A nanobody against a bacterial UPF0033 domain

The starting design is a 126-residue nanobody modelled against a bacterial UPF0033 domain-containing protein. Every structure and outcome here comes from prediction, with nothing measured at the bench.

Target sequence: MILTRPLPADESLDTRGLYCPLPVVKTAERMKELQDGTLLEVLSDDAGIEADLPAWCAGFGHEYLGSFRDGGQWRLYVRKKMVD

Starting nanobody: QVQLVESGGGPVEAGGSLRLSCAASGRTSDIYAMAWFRQAPGKEREFLSVLTWDTDTTSIADSVKGRFTMSRDPAKITVYLQMNGLKPEDTAVYYCAAAGSFLSLIRHLLGENVDWGQGTQVTVSS

Predicted complex (target, then binder):
Amino acid sequence: MILTRPLPADESLDTRGLYCPLPVVKTAERMKELQDGTLLEVLSDDAGIEADLPAWCAGFGHEYLGSFRDGGQWRLYVRKKMVD
Amino acid sequence: QVQLVESGGGPVEAGGSLRLSCAASGRTSDIYAMAWFRQAPGKEREFLSVLTWDTDTTSIADSVKGRFTMSRDPAKITVYLQMNGLKPEDTAVYYCAAAGSFLSLIRHLLGENVDWGQGTQVTVSS
Repeated sequence: MILTRPLPADESLDTRGLYCPLPVVKTAERMKELQDGTLLEVLSDDAGIEADLPAWCAGFGHEYLGSFRDGGQWRLYVRKKMVD
Repeated sequence: QVQLVESGGGPVEAGGSLRLSCAASGRTSDIYAMAWFRQAPGKEREFLSVLTWDTDTTSIADSVKGRFTMSRDPAKITVYLQMNGLKPEDTAVYYCAAAGSFLSLIRHLLGENVDWGQGTQVTVSS
């Protein structure tokens, strides 16, 4: 889903300069440190991130809220799974 | 199932070069990506490089960028890791992995659900 505005995220992770699959790996590593329900903004300039991050969220049970195109880069929003 | 055999390790002097090989056999038609990792004594397993098979594209970890290059032989399901300018800190067991999907690749890169083989030992003397 393409957003018309950035979301008010709790945390932000900068993965710009990395490309597939590293932005997703970094996001997954950061997610291990976050509390359930935390909204994470992921910054990326990887051409594949728009497909990769939602796919990872679906596979790992996290919520993908959408992405905002900010110039030549993406700001993507994911929410850590509510466990149990 | 896919079987992986790593080879090409051994002792080498600092500044030297080695080429590691990883040959895949068995049910290889479903390979999405292949990757190299290493684990030094007392350290966590470290991602080095990944190659996405159908696009022949690679990603290299920053720690070895400029020194290591990953490639493939498309006639055989085999990938290589060319290691140049070797340093004593490159001493480790080097492991190959294959992934059948994007999610499986991510699991491998996070250290999950992987049965590691014996690997190939690289020892760089100072």

Residues are numbered sequentially along each chain, without an antibody numbering scheme. The nanobody sits mainly on helices, with CDR3 supplying most of the contact. Its F102 lies against target V24 and D52, L103 against G59 and F60, and I106 against V24, W56 and F60. Binder R107 also meets target F60, L109 covers P21 and V25, and L110 rests on A28. In a neighbouring target loop, P21 is flanked by binder L105 and CDR2 residue V50, while binder S59 hydrogen-bonds to the backbone of C20. Framework residue F47 touches target L22.

Each mutant is built on the working design, the best so far, and compared with it. All edits are in the binder.

The first mutant combines F102Y and L110W in CDR3, and predicted affinity decreases. The model cannot place it confidently, so we have no new contacts to compare with those on target V24, D52 and A28. The added hydroxyl or the bulky indole may fit badly, but the pair cannot tell us which.

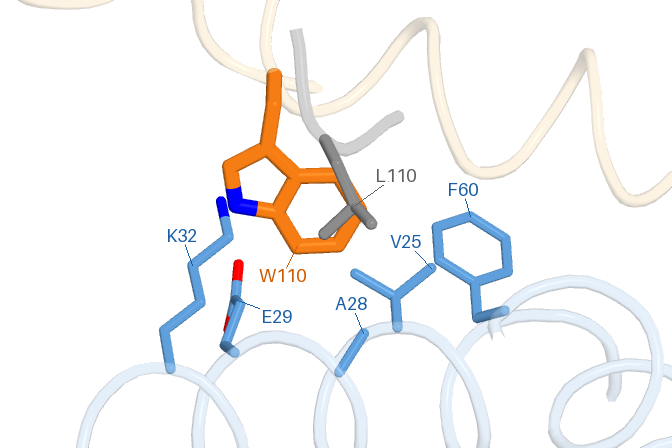
L110W, overlaid on the earlier design's pose, near target V25, A28, E29, K32 and F60, with the old side chain gray, the new one orange and target residues blue. The close-ups each come from a single predicted structure, whose polar contacts are dashed; the text goes by what most predictions agree on, which may be fewer bonds.

L109M leaves the modelled interaction about as strong as before. Methionine covers target P21 and V25 just as leucine does, suggesting that either hydrophobic chain suits this patch. The working design keeps leucine.

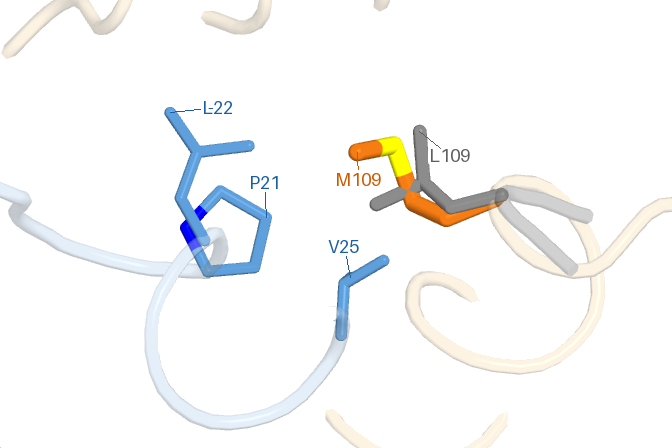
L109M beside target P21, L22 and V25.

The next mutant joins T52V and T57R in CDR2 with G100F and L109M in CDR3, and it is a better predicted binder. Neither threonine has a steady contact, whereas V52 grazes target C20 and R57 forms a salt bridge with target D46. Binder position 100 still has no steady partner, and M109 keeps leucine's contacts. Binder L103 loses target G59, and I106 loses W56. Since L109M alone is neutral, the gain plausibly involves the other edits, though none is isolated. All four enter the working design.

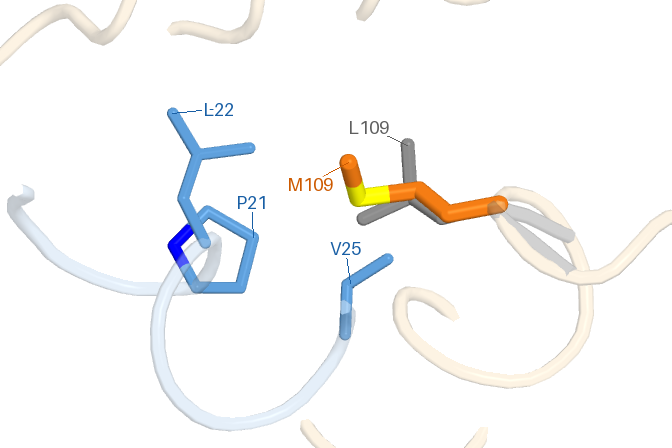
L109M in this mutant, with target P21, L22 and V25.

D30G with A33G, both in CDR1, is expected to enhance affinity. Neither position touches the target steadily before or after, and binder S59 loses its hydrogen bonds to the backbone of target Y19 and C20. The contacts do not explain the gain. Both glycines are carried forward.

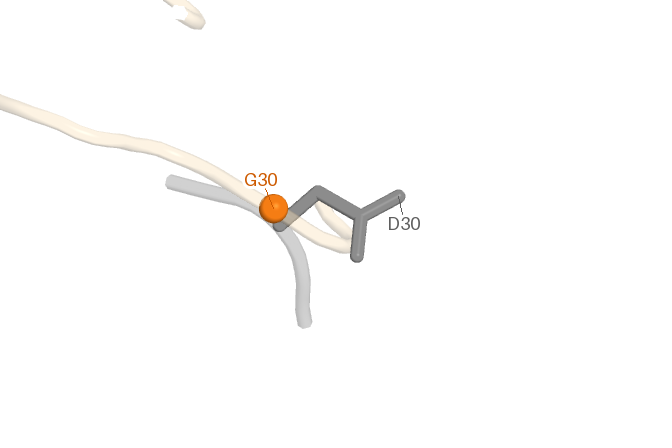
D30G, with no target residue close enough to draw.

With R107P in CDR3, the modelled interaction gets much weaker. Arginine lies against target F60, but the proline mutant has no reliable placement. Proline removes the long side chain and restricts the backbone, which may distort the loop that carries most of the interface.

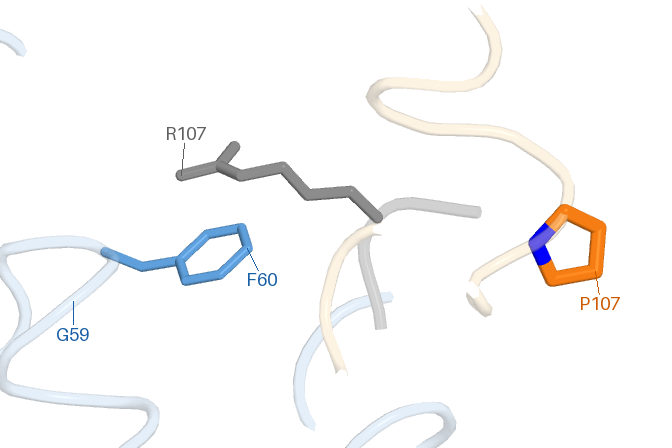
R107P, overlaid on the earlier design's pose, near target G59 and F60.

The calculation favors S59P in CDR2 together with G111Q in CDR3. Serine by now touches only target L22, and proline adds Y19, a natural partner for its nonpolar ring. Binder position 111 has no steady contact in either form. Elsewhere, binder L103 regains target G59, and binder E112 forms a salt bridge with target K32. Either edit could be responsible, and the working design takes both.

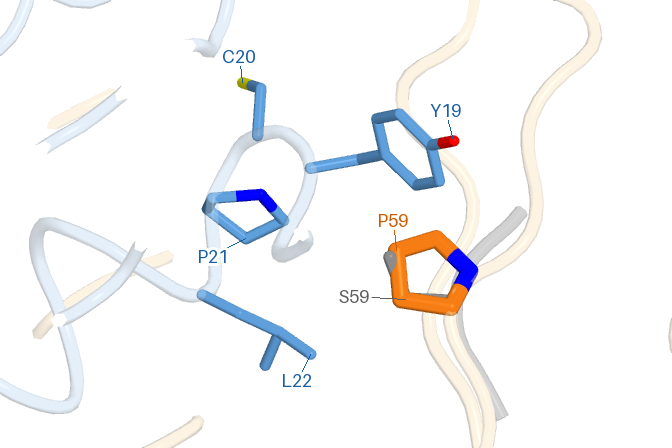
S59P beside target Y19, C20, P21 and L22.

A99G in CDR3 gives a far poorer predicted binder. Neither residue contacts the target steadily. Binder V52 settles onto target C20 and I106 onto P21, while L103 loses G59, shifts that hardly account for so large a drop. Perhaps alanine steadies the base of the loop and glycine leaves it too flexible.

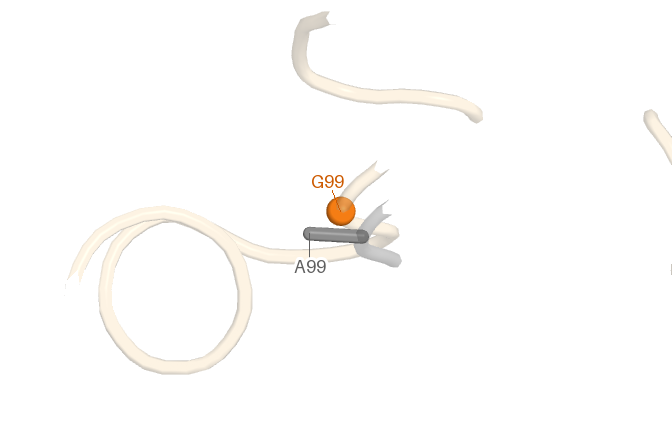
A99G, with no target residue near enough to show.

Predicted affinity increases with H108V, also in CDR3. This position has no steady target contact before or after, but nearby I106 recovers its contact with target W56. Valine may therefore act indirectly, by adjusting how the loop presents its other side chains. It joins the working design.

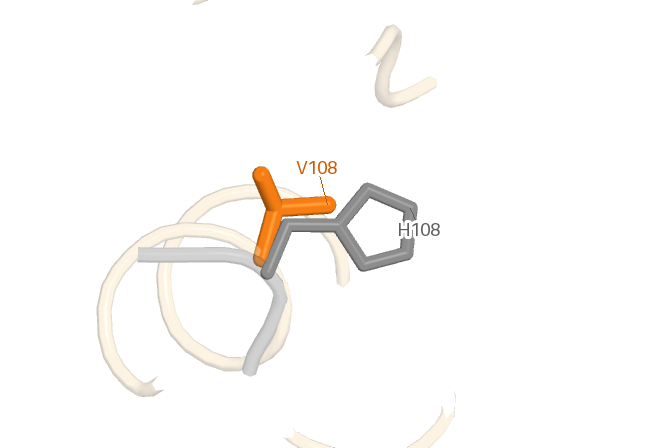
H108V, with no target residue within drawing range.

Pairing L105N with L110Y is strongly disfavored by the calculation. The leucines rest on target P21 and A28, and without them the model finds no dependable pose. Both edits put polar groups at nonpolar contacts, a plausible cost that we cannot divide between them.

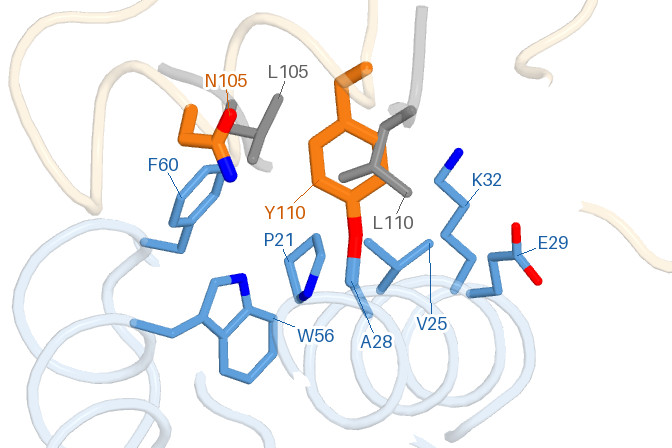
L110Y and L105N with target P21, V25, A28, E29, K32, W56 and F60.

V50H with R107L is expected to reduce affinity sharply. Histidine keeps valine's contact with target P21 and adds L22, while leucine, like arginine, meets target F60. Binder F102, I106 and M109 also gain contacts, with target P21, V25 and L22 respectively. More contact is evidently no guarantee of a better fit. Burying a polar imidazole may be costly, or arginine may suit the aromatic ring better.

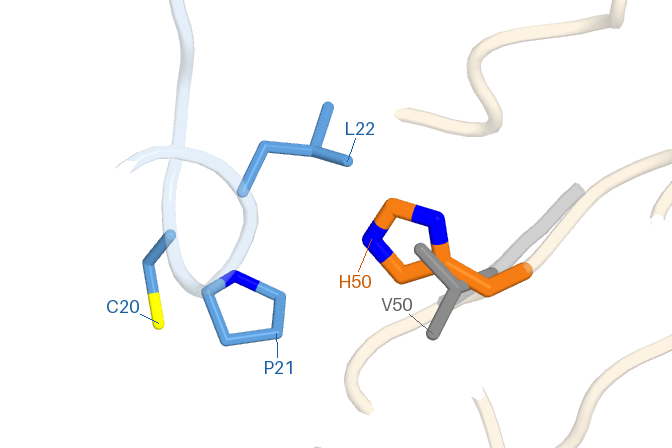
V50H beside target C20, P21 and L22.

L103K makes the modelled interaction much weaker. Leucine lies against target W56 and F60. Lysine keeps F60, touches G59 and hydrogen-bonds to its backbone, but gives up W56. The likely lesson is that a new hydrogen bond does not repay replacing hydrophobic packing with a charge beside these aromatic rings.

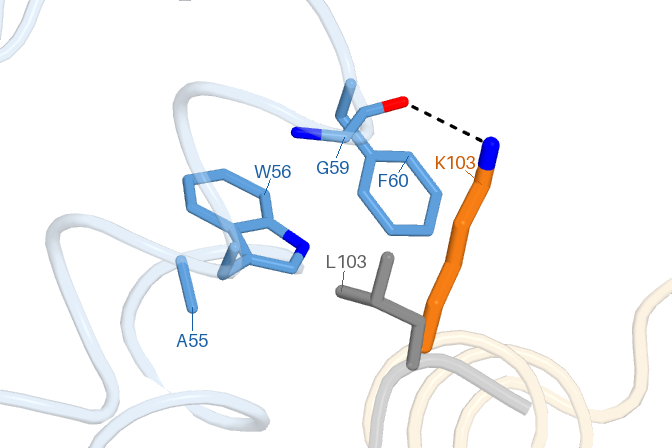
L103K with target A55, W56, G59 and F60.

L110V yields a poorer predicted binder. Leucine sits firmly on target A28, whereas valine only brushes V25, A28, E29 and K32. The shorter side chain probably cannot reach the helix well enough.

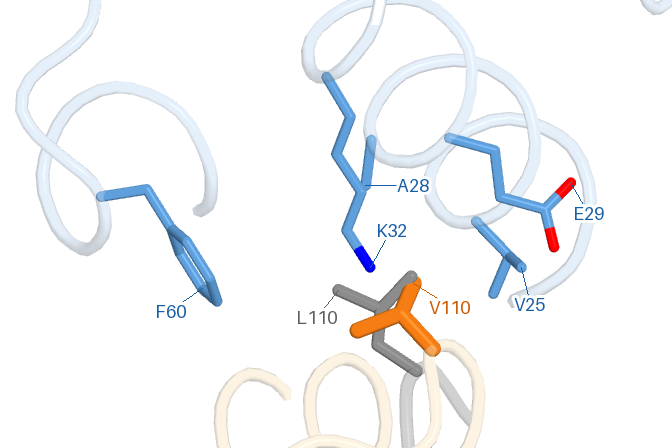
L110V facing target V25, A28, E29, K32 and F60.

When L103D accompanies L110I, predicted affinity decreases steeply. Aspartate retains target F60 but loses W56. Isoleucine keeps target A28 and adds both packing and a backbone hydrogen bond with K32, which binder E112 now also leans against. The lysine mutant makes the charge at position 103 the natural suspect, although isoleucine may contribute.

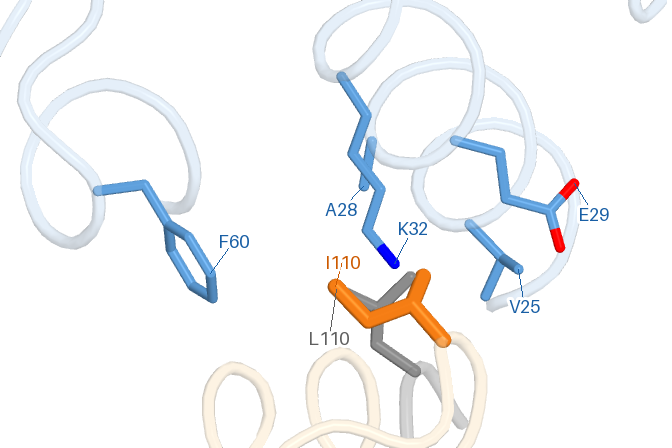
L110I facing target V25, A28, E29, K32 and F60.

L110F makes little difference to predicted affinity. The ring extends leucine's contact with target A28 to V25 and E29, while binder E112 loses its salt bridge to target K32. These effects may cancel. Since an aromatic ring is tolerated here, bulk alone is an incomplete explanation for the mutants carrying tyrosine or tryptophan. Leucine stays.

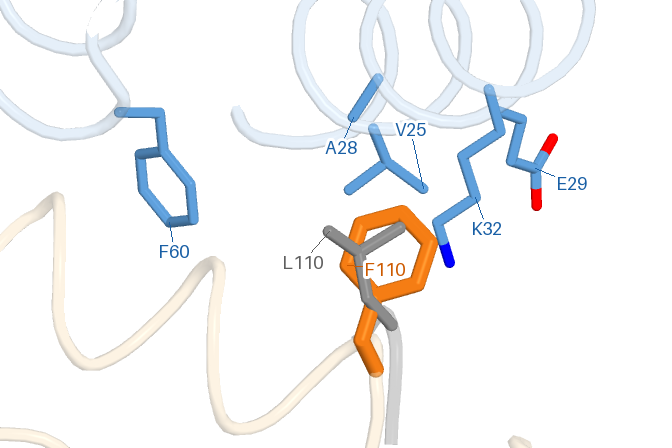
L110F facing target V25, A28, E29, K32 and F60.

The combination of T55V, P59S, I106L and M109L is heavily disfavored by the calculation. Binder position 55 has no steady contact either way. Serine keeps target L22 but loses Y19, L106 preserves the contacts with target V24 and W56, and L109 adds P21 to V25. Binder L103, though unedited, loses target W56. The missing aromatic contacts may matter, but no single edit can be blamed.

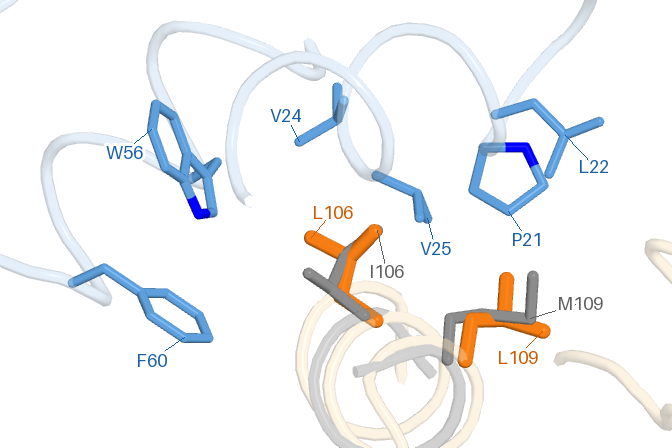
I106L and M109L with target P21, L22, V24, V25, W56 and F60.

After R57V, the modelled interaction is essentially unchanged. In the current working design, arginine lies against target Y19 rather than bridging to D46, and valine makes the same contact. The charge thus appears dispensable at this stage. The working design retains arginine.

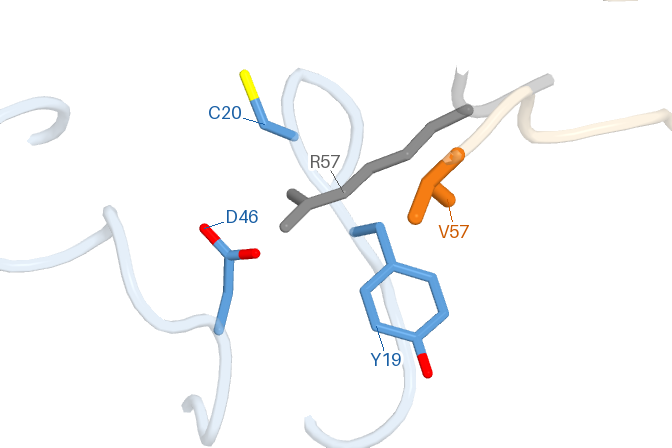
R57V near target Y19, C20 and D46.

V52F with L103W produces a much poorer predicted binder. Valine contacts target C20 and leucine contacts W56 and F60, but the mutant cannot be positioned with confidence. Either larger ring could crowd its site.

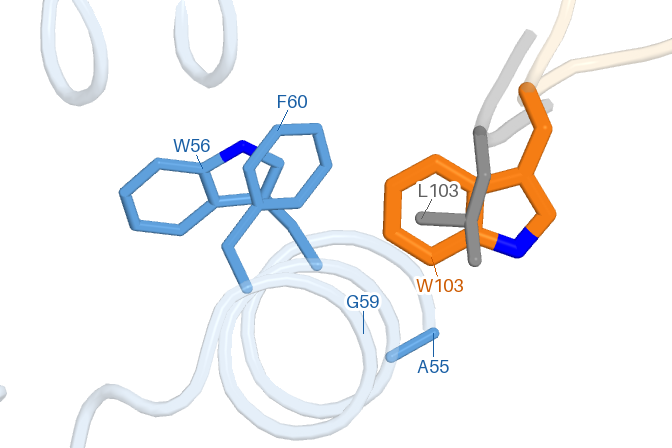
L103W with target A55, W56, G59 and F60.

The best design overall is the working design reached with H108V. It carries D30G, A33G, T52V, T57R, S59P, G100F, H108V, L109M and G111Q, has a confidently modelled interface, and is a far better predicted binder than the start.

Final nanobody: QVQLVESGGGPVEAGGSLRLSCAASGRTSGIYGMAWFRQAPGKEREFLSVLVWDTDRTPIADSVKGRFTMSRDPAKITVYLQMNGLKPEDTAVYYCAAAFSFLSLIRVMLQENVDWGQGTQVTVSS

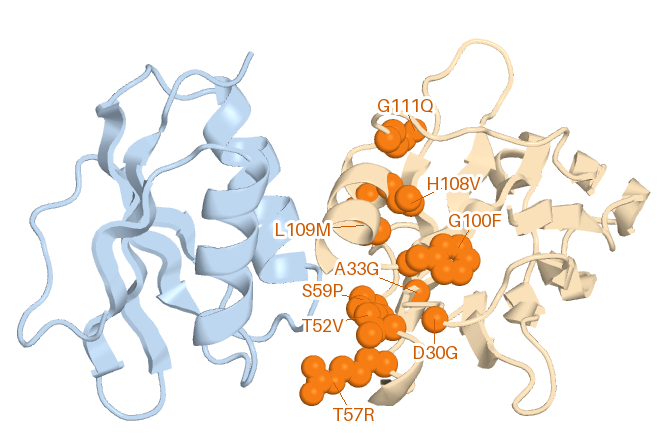
The final complex, with the target pale blue, the binder pale orange and side chains that differ from the start as orange spheres.

For this target, the predictions favor a largely hydrophobic CDR3 laid across the helices. Binder F102, L103 and I106 cover the patch around target V24, W56 and F60, with R107 also on F60. Binder L105, M109 and L110 meet target P21, V25 and A28, and E112 pairs with K32 at the edge. Leucine is preferred at binder position 103, leucine or phenylalanine at 110, and either leucine or methionine serves at 109. In CDR2, compact nonpolar V50, V52 and P59 fit against the target stretch from Y19 to L22, while position 57 accepts arginine or valine.

The predictions argue against a charge at binder position 103, a short side chain at 110, proline at 107 and glycine at 99. Polar residues at 50 and 105, and larger rings at 52 and 103, deserve caution, though they appear only alongside other edits. Positions without steady contacts also count, and the calculation favors alanine at 99 and valine at 108, probably for the way they support the loop.